Client: My target is a bacterial BolA family transcriptional regulator: MMATPATVAQLIRDAFECESVEVEDLTGTQNHYGVTVVSAAFQGKSAVERHQMVYRALGELMKEEVHALTINPKLP

The starting binder is this nanobody: QVQLVETGGGLVQPGGSLRLSCTASGFTFSSYGMNWVRQAPGKGLEWLSGISGSSGTPYYVDSVKGRFTISRDNAKNTLYLQMNSLQPDDTAVYFCARGIPDSDYPGSFLLYWGQGTQVTVSS

Computed backbone of the complex, before any changes:
């Protein structure tokens, strides 16, 4: 499976309810992404916990395809 | 089981240097990419640097290239970050985080994190 902005966004939306998910290919190489996720599921979660939620959502894609991820996890 | 403990933070004046350490246990350290990530006050997490387990190849975000040096000592299960020319904007909690095993891309899949160590750059 190839990483694309659309694939990254869909995996996050499949893992937990999101008000919005925005994904940008930061380098144009489809392996460094910026992700802004707005979700009430982040309520009561630390920055590290919120990052872990996003990493778990990406699962296998993170093992080979995604080299770096900048995550901006926000409350609505 | 997996444990990462950062040390070496503290208060330093602008232009100063610090060396951070991250001691790892509960896994085969040499097989994993390792990373430094920071959180400035009121900001999110910013990935700074990673180093692969197999090749030892370092990677840096552009804003720290030439000032920060990542290294590892696999015999001591320890990851390091040498930080030079520190400025007030480098003030943050610094975390080490483990990537996936046998990856050439250490910044992947950061599920395991230490507690962080505070670095404060202030006159």
């Amino acid at each position: 499976m190839m990483a694309t902005p659309a694939t990254v966004a869909q995996l996050i939306r499949d893992a937990f309810e999101c008000e919005s998910v925005e994904v940008e290919d930061l380098t144009g190489t489809q392996n460094h992404y910026g992700v802004t996720v707005v979700s009430a599921a982040f309520q009561g979660k630390s920055a590290v916990e919120r990052h872990q939620m996003v990493y778990r959502a990406l699962g296998e894609l993170m093992k080979e395809e995604v080299h770096a991820l900048t995550i901006n996890p926000k409350l609505p | 089981q997996v444990q990462l403990v950062e040390t070496g933070g503290g208060l330093v004046q602008p232009g100063g240097s610090l060396r951070l350490s991250c001691t790892a246990s509960g896994f085969t350290f040499s097989s994993y990419g390792m990373n430094w990530v920071r959180q400035a006050p009121g900001k999110g997490l910013e990935w700074l640097s990673g180093i692969s387990g197999s090749s030892g190849t370092p990677y840096y975000v552009d804003s720290v290239k030439g000032r920060f040096t990542i290294s590892r000592d696999n015999a001591k299960n320890t990851l390091y970050l040498q930080m030079n020319s520190l400025q007030p904007d480098d003030t943050a909690v610094y975390f080490c985080a483990r990537g996936i095993p046998d990856s050439d891309y250490p910044g992947s899949f950061l599920l395991y994190w230490g507690q962080g160590t505070q670095v404060t750059v202030s006159s």

Where do they meet?

Consultant: Mostly along a helical face of the target. Binder framework residues L45, F95 and W113 cover the target patch of A47, V48, H51 and Q52. In the binder's CDR3 loop, L110 and L111 lie against target Y55, with L111 also reaching Q52 and R56. Binder F109 rests on target G59, M62 and K63, binder I100 on K63, and binder Y105 on H67 in a target loop. Numbering is sequential along each chain, without an antibody scheme. All structures and effects on binding here are computed, not measured.

Client: Is Y105F+F109Y predicted to make this a weaker binder?

Consultant: Not weaker, just about equivalent in the prediction. Binder position 105 loses its hydroxyl and still touches target H67, while 109 gains one and adds contact with target Y55. Both rings survive, which may explain the tolerance. The starting sequence remains the best design so far.

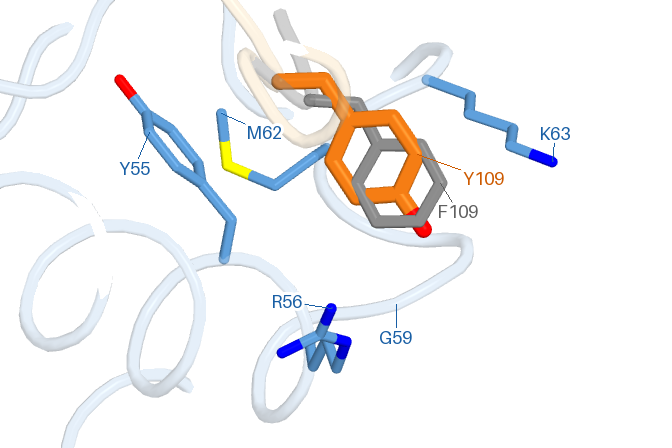
Binder F109Y is shown near target Y55, G59, M62 and K63, with the old side chain gray, the new one orange and target residues blue. Dashes in these pictures mark polar contacts in a single prediction; only those that persist from model to model count as bonds in the text.

Client: Is Y105T+L111H likely to hurt the interaction?

Consultant: Yes, it is predicted to hurt, and is dropped. The variant has no reliable placement on the target. Removing the ring beside target H67, or putting polar histidine where leucine meets target Q52, Y55 and R56, could be responsible.

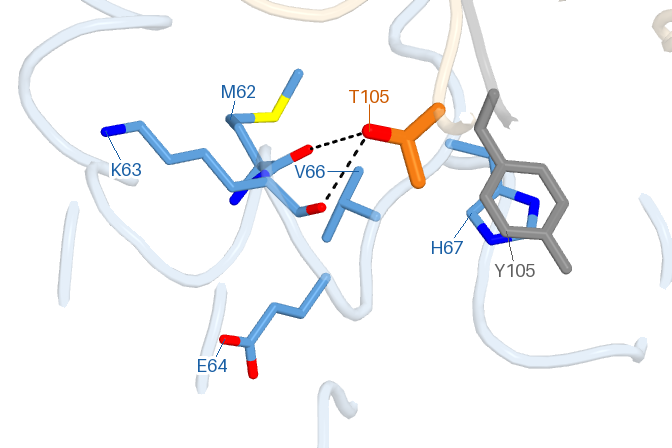
Binder Y105T is shown near target V66 and H67.

Client: Does G107R+S108T weaken predicted binding?

Consultant: No, it greatly strengthens predicted binding. The old glycine and serine only graze the target. Now binder R107 hydrogen bonds to T70 on a target strand, and T108 to the backbone of target M62 and V66. A loosely engaged stretch of CDR3 seems to gain polar anchors, though the credit belongs to the pair. This becomes the best design so far.

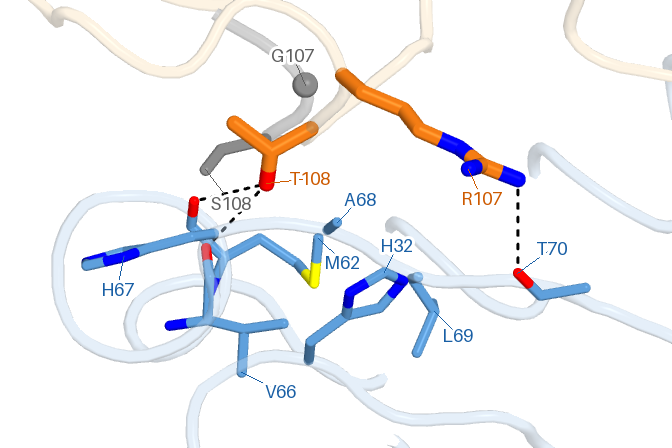
Binder G107R and S108T are shown with target M62, V66 and T70.

Client: Up, down or flat: how does Y105Q+L111Q affect binding?

Consultant: Far down, as modelled, so neither is kept. Flexible amides replace the ring on target H67 and the leucine on target Q52 and R56. Lost nonpolar packing is plausible, but the complex is too uncertain to show new contacts.

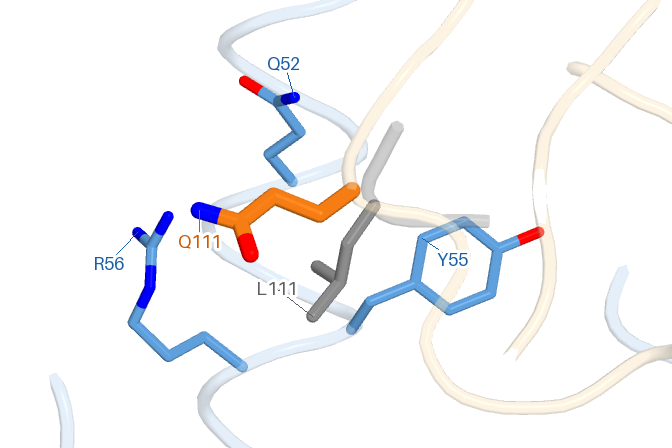
Binder L111Q is shown beside target Q52, Y55 and R56.

Client: Would one expect R107G+F109Y to bind less well than the best design so far?

Consultant: Yes, it is expected to bind less well. Glycine gives up the bond to target T70, and Y109 loses the contact phenylalanine has with target K63. Binder T108, though unchanged, loses its bonds to the target backbone, suggesting that these neighbours position one another. The variant is set aside.

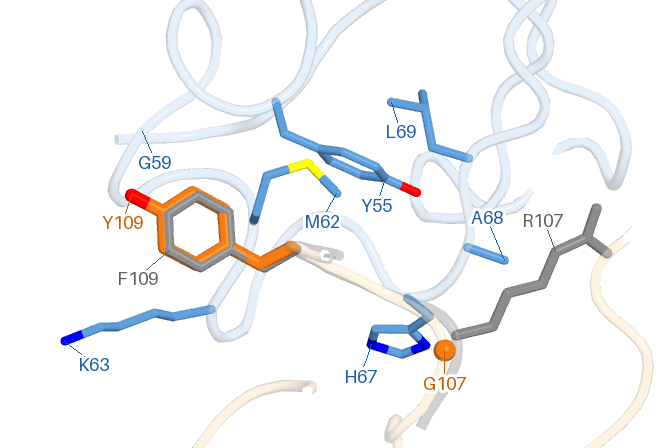
Binder R107G and F109Y are shown with target Y55, M62, K63 and L69.

Client: Tell me what Y105L+R107N does to affinity.

Consultant: It lowers predicted affinity sharply. Leucine still meets target H67, but asparagine, perhaps too short, misses target T70 and only brushes Y55 and L69. Binder T108 again loses its bonds, and I100 leaves target K63. Neither replacement stays.

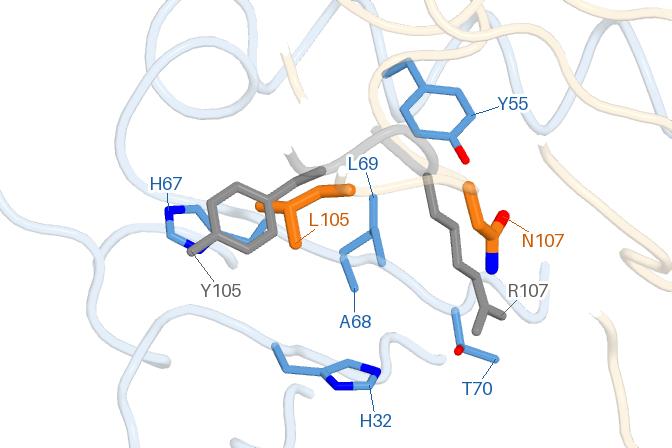
Binder Y105L and R107N are shown with target H67, L69 and T70.

Client: Is the Y105F+R107S variant expected to be a weaker binder?

Consultant: Yes, much weaker by prediction, with no dependable bound arrangement, so it is discarded. Since Y105F is tolerated in the first variant, suspicion falls on serine, which probably cannot span arginine's distance to target T70.

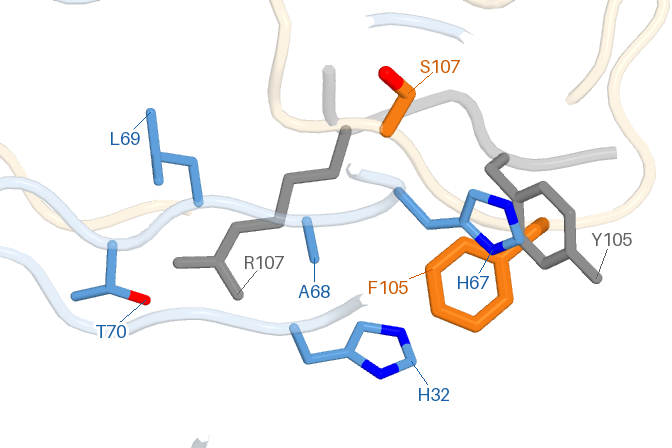
Binder Y105F and R107S are shown near target H67, A68 and T70.

Client: Would Y105H+R107M+L110M hurt the interaction?

Consultant: Yes, the modelled interaction weakens, and the variant is not kept. Binder H105 and M110 preserve contact with target H67 and Y55, respectively. M107 lies against target A68 but lacks arginine's hydrogen bond donors. The bond to T70 disappears, as does binder T108's bond to target M62.

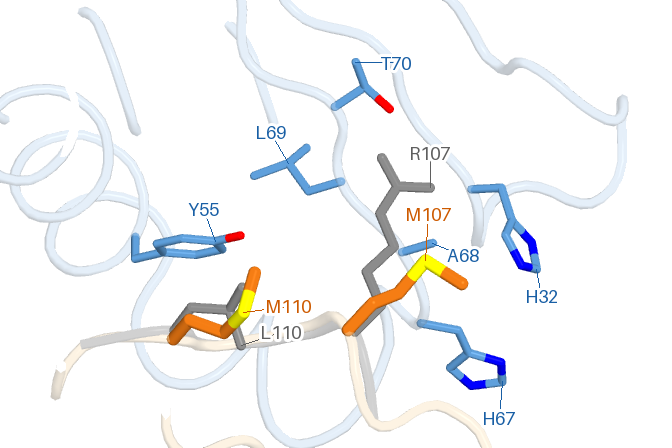
Binder R107M and L110M are shown with target Y55, A68 and T70.

Client: Does F109M+L111Q weaken modelled binding?

Consultant: Yes, severely in the prediction, so it is dropped. It removes the ring lying across target Y55, G59, M62 and K63 and makes the leucine beside Q52 polar. Either could loosen the grip on the helical face, but no trustworthy structure emerges to distinguish them.

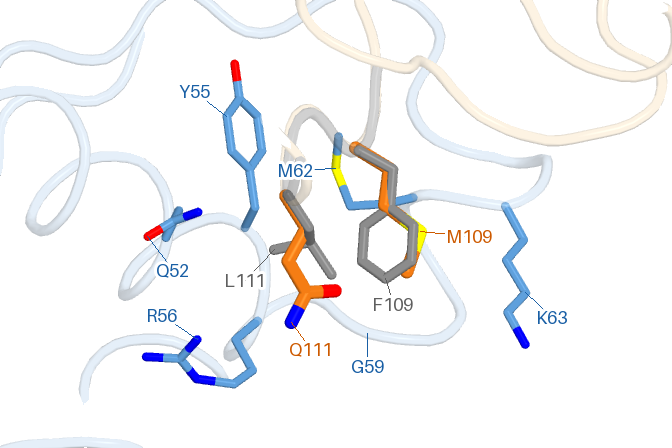
Binder F109M and L111Q are shown with target Q52, Y55 and M62.

Client: Up, down or flat for Y105P+F109D?

Consultant: Predicted binding goes steeply down, and neither is retained. The binder's position is uncertain, so I can only infer the cause. Proline removes the ring at target H67 and constrains the loop, while aspartate brings a charge to the largely nonpolar surface around target Y55 and M62.

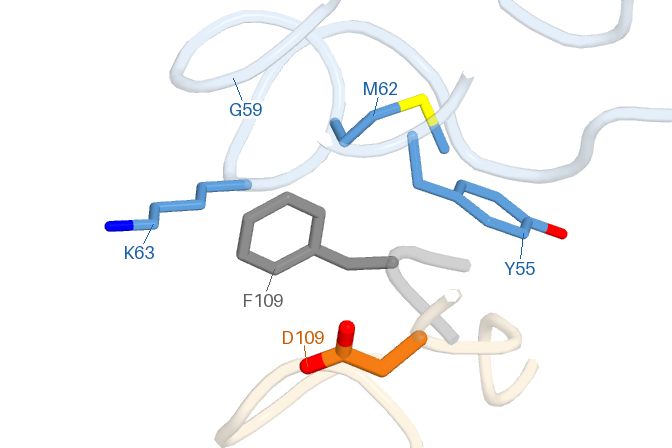
Binder F109D, laid onto the earlier design's pose, is shown with target Y55, G59, M62 and K63.

Client: Should I expect G33A+I100L+F109Y to bind less well?

Consultant: No, better binding is expected. Binder position 33, in CDR1, has no consistent target contact before or after. L100 keeps the contact with target K63, and Y109 covers G59, M62 and K63 while leaving Y55. Nearby, binder R107 gains a backbone-to-backbone hydrogen bond with target L69, and T108 gains contact with target H67 but loses its bond to M62. The loop may sit better against the strand, although no single replacement can be credited. All three enter the best design so far.

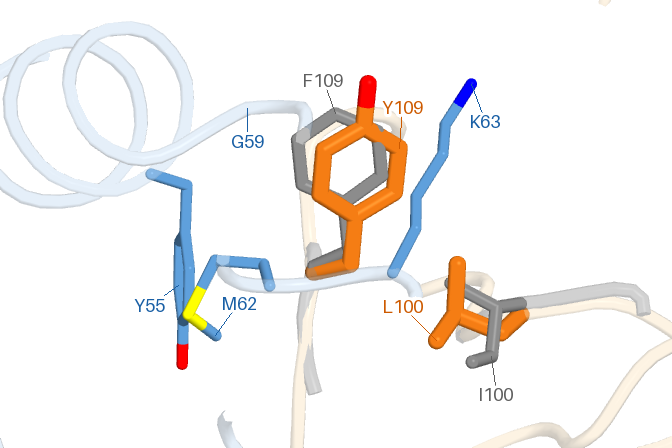
Binder I100L and F109Y are shown with target G59, M62 and K63.

Client: What does Y105F+R107G do to affinity?

Consultant: It lowers computed affinity greatly and is not adopted. F105 still touches target H67, but glycine loses the bonds to target T70 and L69. The L69 bond uses only backbone atoms, so arginine probably also helps hold the binder's main chain in place.

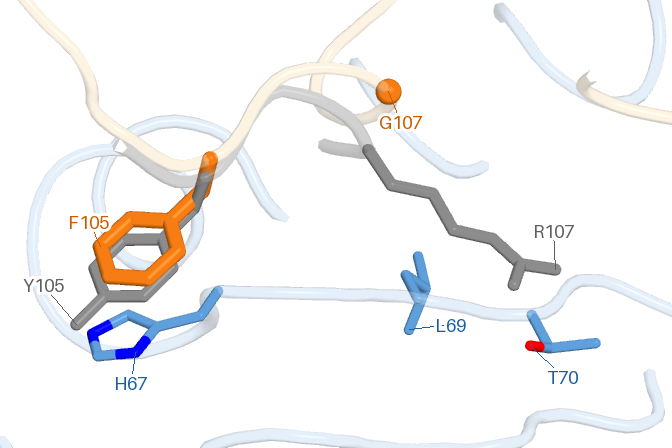
Binder Y105F and R107G are shown with target H67, L69 and T70.

Client: Is Y105F+Y109R expected to make a weaker binder?

Consultant: Yes, it is predicted to be weaker, and is set aside. The contact with target H67 persists. R109 hydrogen bonds to the backbone of target G59 and touches M62, but loses the ring's packing against G59 and K63. Binder L111 also stops packing against target Q52. A new hydrogen bond apparently cannot repay that lost surface.

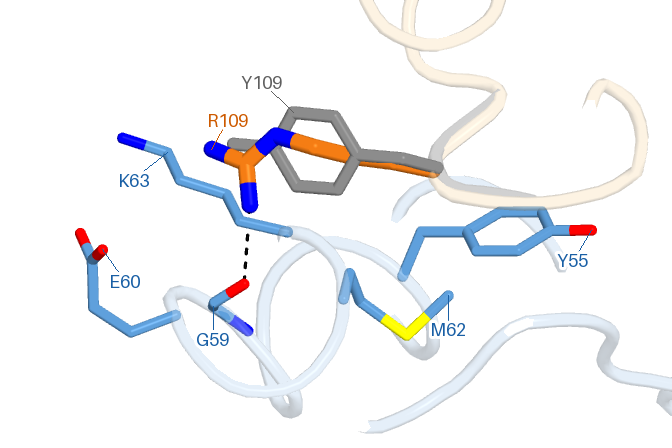
Binder Y109R is shown near target G59, M62 and K63.

Client: Is R107G+Y109W likely to harm the interaction?

Consultant: Yes, the predicted harm is large, so neither stays. Tryptophan keeps tyrosine's partners and adds target Y55, while glycine again forfeits the bonds to target L69 and T70. A bigger ring on the helical face does not seem to compensate for releasing the strand.

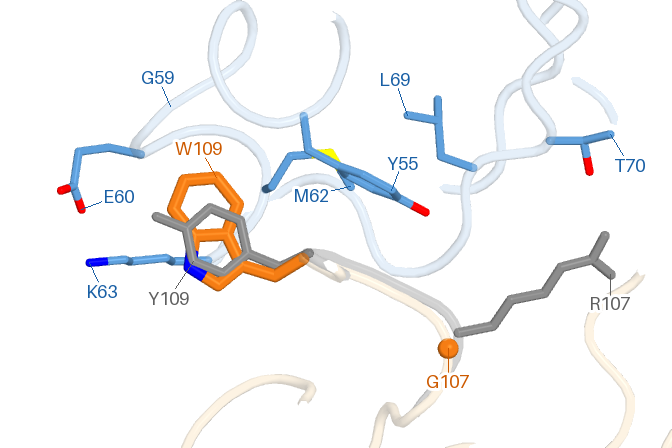
Binder R107G and Y109W are shown with target Y55, M62, L69 and T70.

Client: Does Y105L+R107W weaken computed binding?

Consultant: Yes, modelled binding is far weaker. L105 stays on target H67, and W107 trades the L69 and T70 bonds for contact with target A68 and a bond to H67's backbone. Binder T108 rearranges its contacts, and L111 leaves target Y55. The new contacts appear to be poor substitutes, and the variant is dropped.

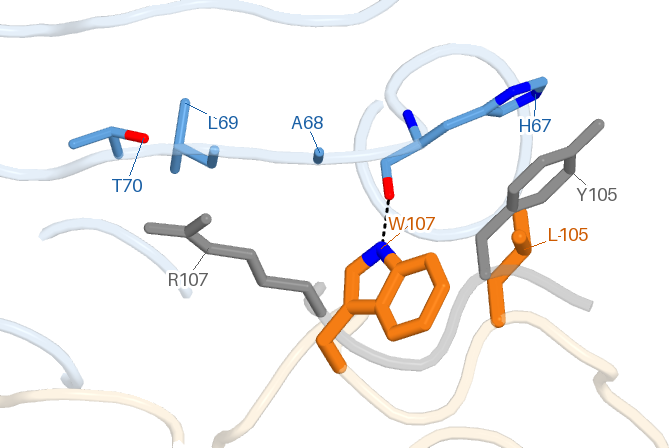
Binder Y105L and R107W are shown with target H67, A68, L69 and T70.

Client: Is binding up, down or flat with Y105S+T108W?

Consultant: Down a long way, computationally, so it is discarded. Serine loses steady contact with target H67. Tryptophan reaches target Y55 and L69 but gives up threonine's hold on V66 and H67. Binder R107 also loses its strand bonds, perhaps because the bulky neighbour displaces it.

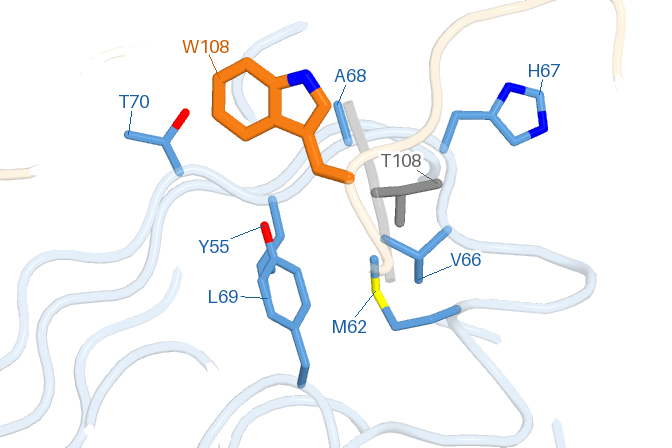
Binder T108W is shown with target Y55, V66, H67 and L69.

Client: Would Y105G+T108A be expected to bind less well than the best design so far?

Consultant: Yes, it is predicted to bind far less well, and neither replacement is kept. Glycine leaves target H67, alanine has no hydroxyl to bond to target V66, and binder R107 loses its bond to target L69. Threonine may offer a suitable size and polarity, but this variant and the previous one also remove the ring at 105, which blurs the cause.

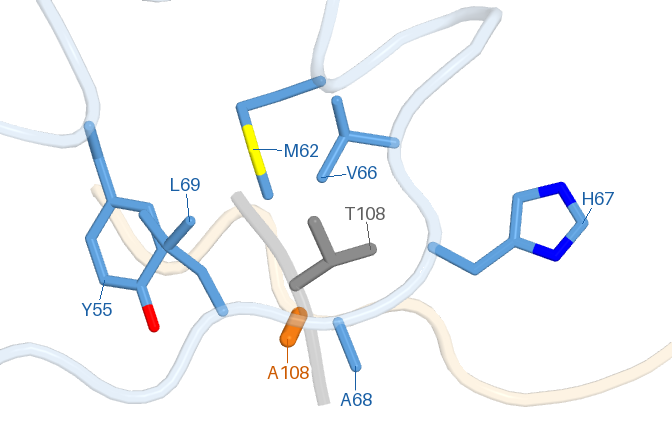
Binder T108A is shown with target M62, V66, H67 and A68.

Client: Tell me how Y105F+L110I affects affinity.

Consultant: It raises predicted affinity. Each position keeps its partner, F105 on target H67 and I110 on target Y55. The gains appear at binder Y109, which now touches target L58 and hydrogen bonds to the backbone of G59 and K63, while binder L111 leaves target R56. Isoleucine branches closer to the main chain and may adjust the neighbouring tyrosine, but its effect is not isolated. Both join the best design so far.

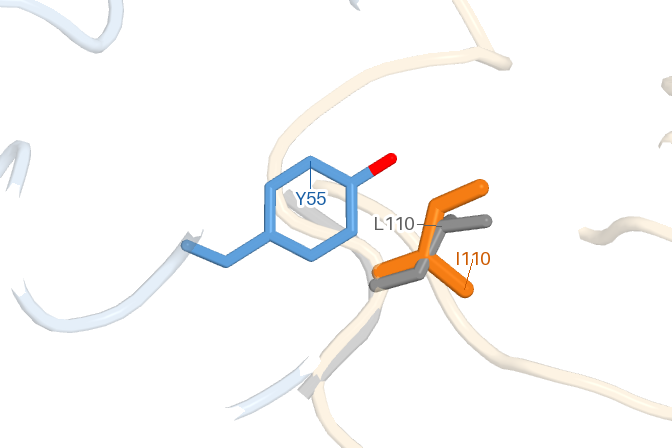
Binder L110I is shown beside target Y55.

Client: Is Y109K+I110Y expected to leave the binder weaker?

Consultant: Yes, far weaker as predicted, with no convincing placement, so it is dropped. Lysine removes the ring seated among target L58, G59, M62 and K63, and tyrosine at 110 may crowd target Y55. Either explanation is an inference.

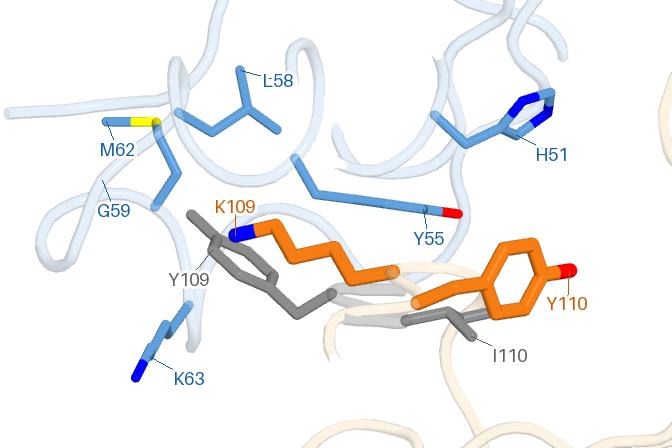
Binder Y109K and I110Y, laid onto the earlier design's pose, are shown with target Y55, L58, G59 and M62.

Client: Which design is best overall?

Consultant: The one carrying G33A+I100L+Y105F+G107R+S108T+F109Y+L110I. It is predicted to bind far better than the start, with a confidently modelled interface. Its sequence is: QVQLVETGGGLVQPGGSLRLSCTASGFTFSSYAMNWVRQAPGKGLEWLSGISGSSGTPYYVDSVKGRFTISRDNAKNTLYLQMNSLQPDDTAVYFCARGLPDSDFPRTYILYWGQGTQVTVSS

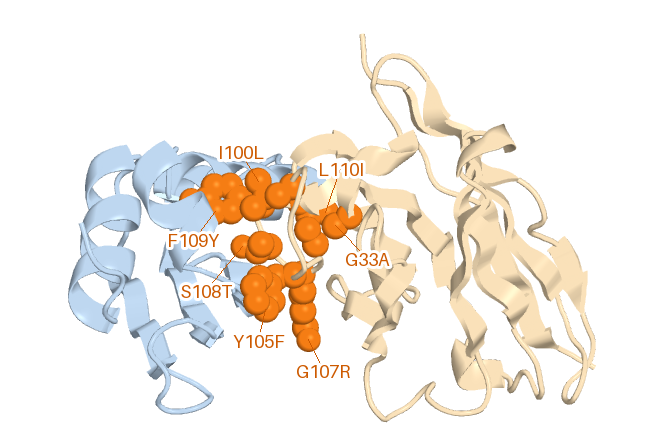
The whole final complex is shown with the target pale blue, the binder pale orange and side chains that differ from the start as orange spheres.

Client: What does this target want from a binder?

Consultant: The predictions favor nonpolar packing on the helical face, joined to hydrogen bonds along the adjacent loop and strand. The clearest preference is arginine at binder 107, lying on target A68 and bonding to L69 and T70. Every variant that replaces it fares worse, though each also changes something else. Beside it, threonine at 108 supplies a compact polar side chain for the backbone of target V66.

They also favor phenylalanine or tyrosine at binder 105, against target H67, and at 109, against target G59, M62 and K63. Tyrosine at 109 can add bonds to the target backbone, but appears in both better and worse variants, so context matters. Leucine or isoleucine suits binder 100 and 110, and leucine suits 111, by target Q52 and Y55. Binder L45, F95 and W113 cover the patch around target V48 in both the starting and final designs, with alternatives untested.

The predictions argue against combinations that put charge at 109, polar residues at 111, much smaller or larger residues at 108, or nonaromatic ones at 105. Because the replacements come in groups, these are preferences of the loop as a whole, and each change is best judged along with what happens to its neighbours' contacts.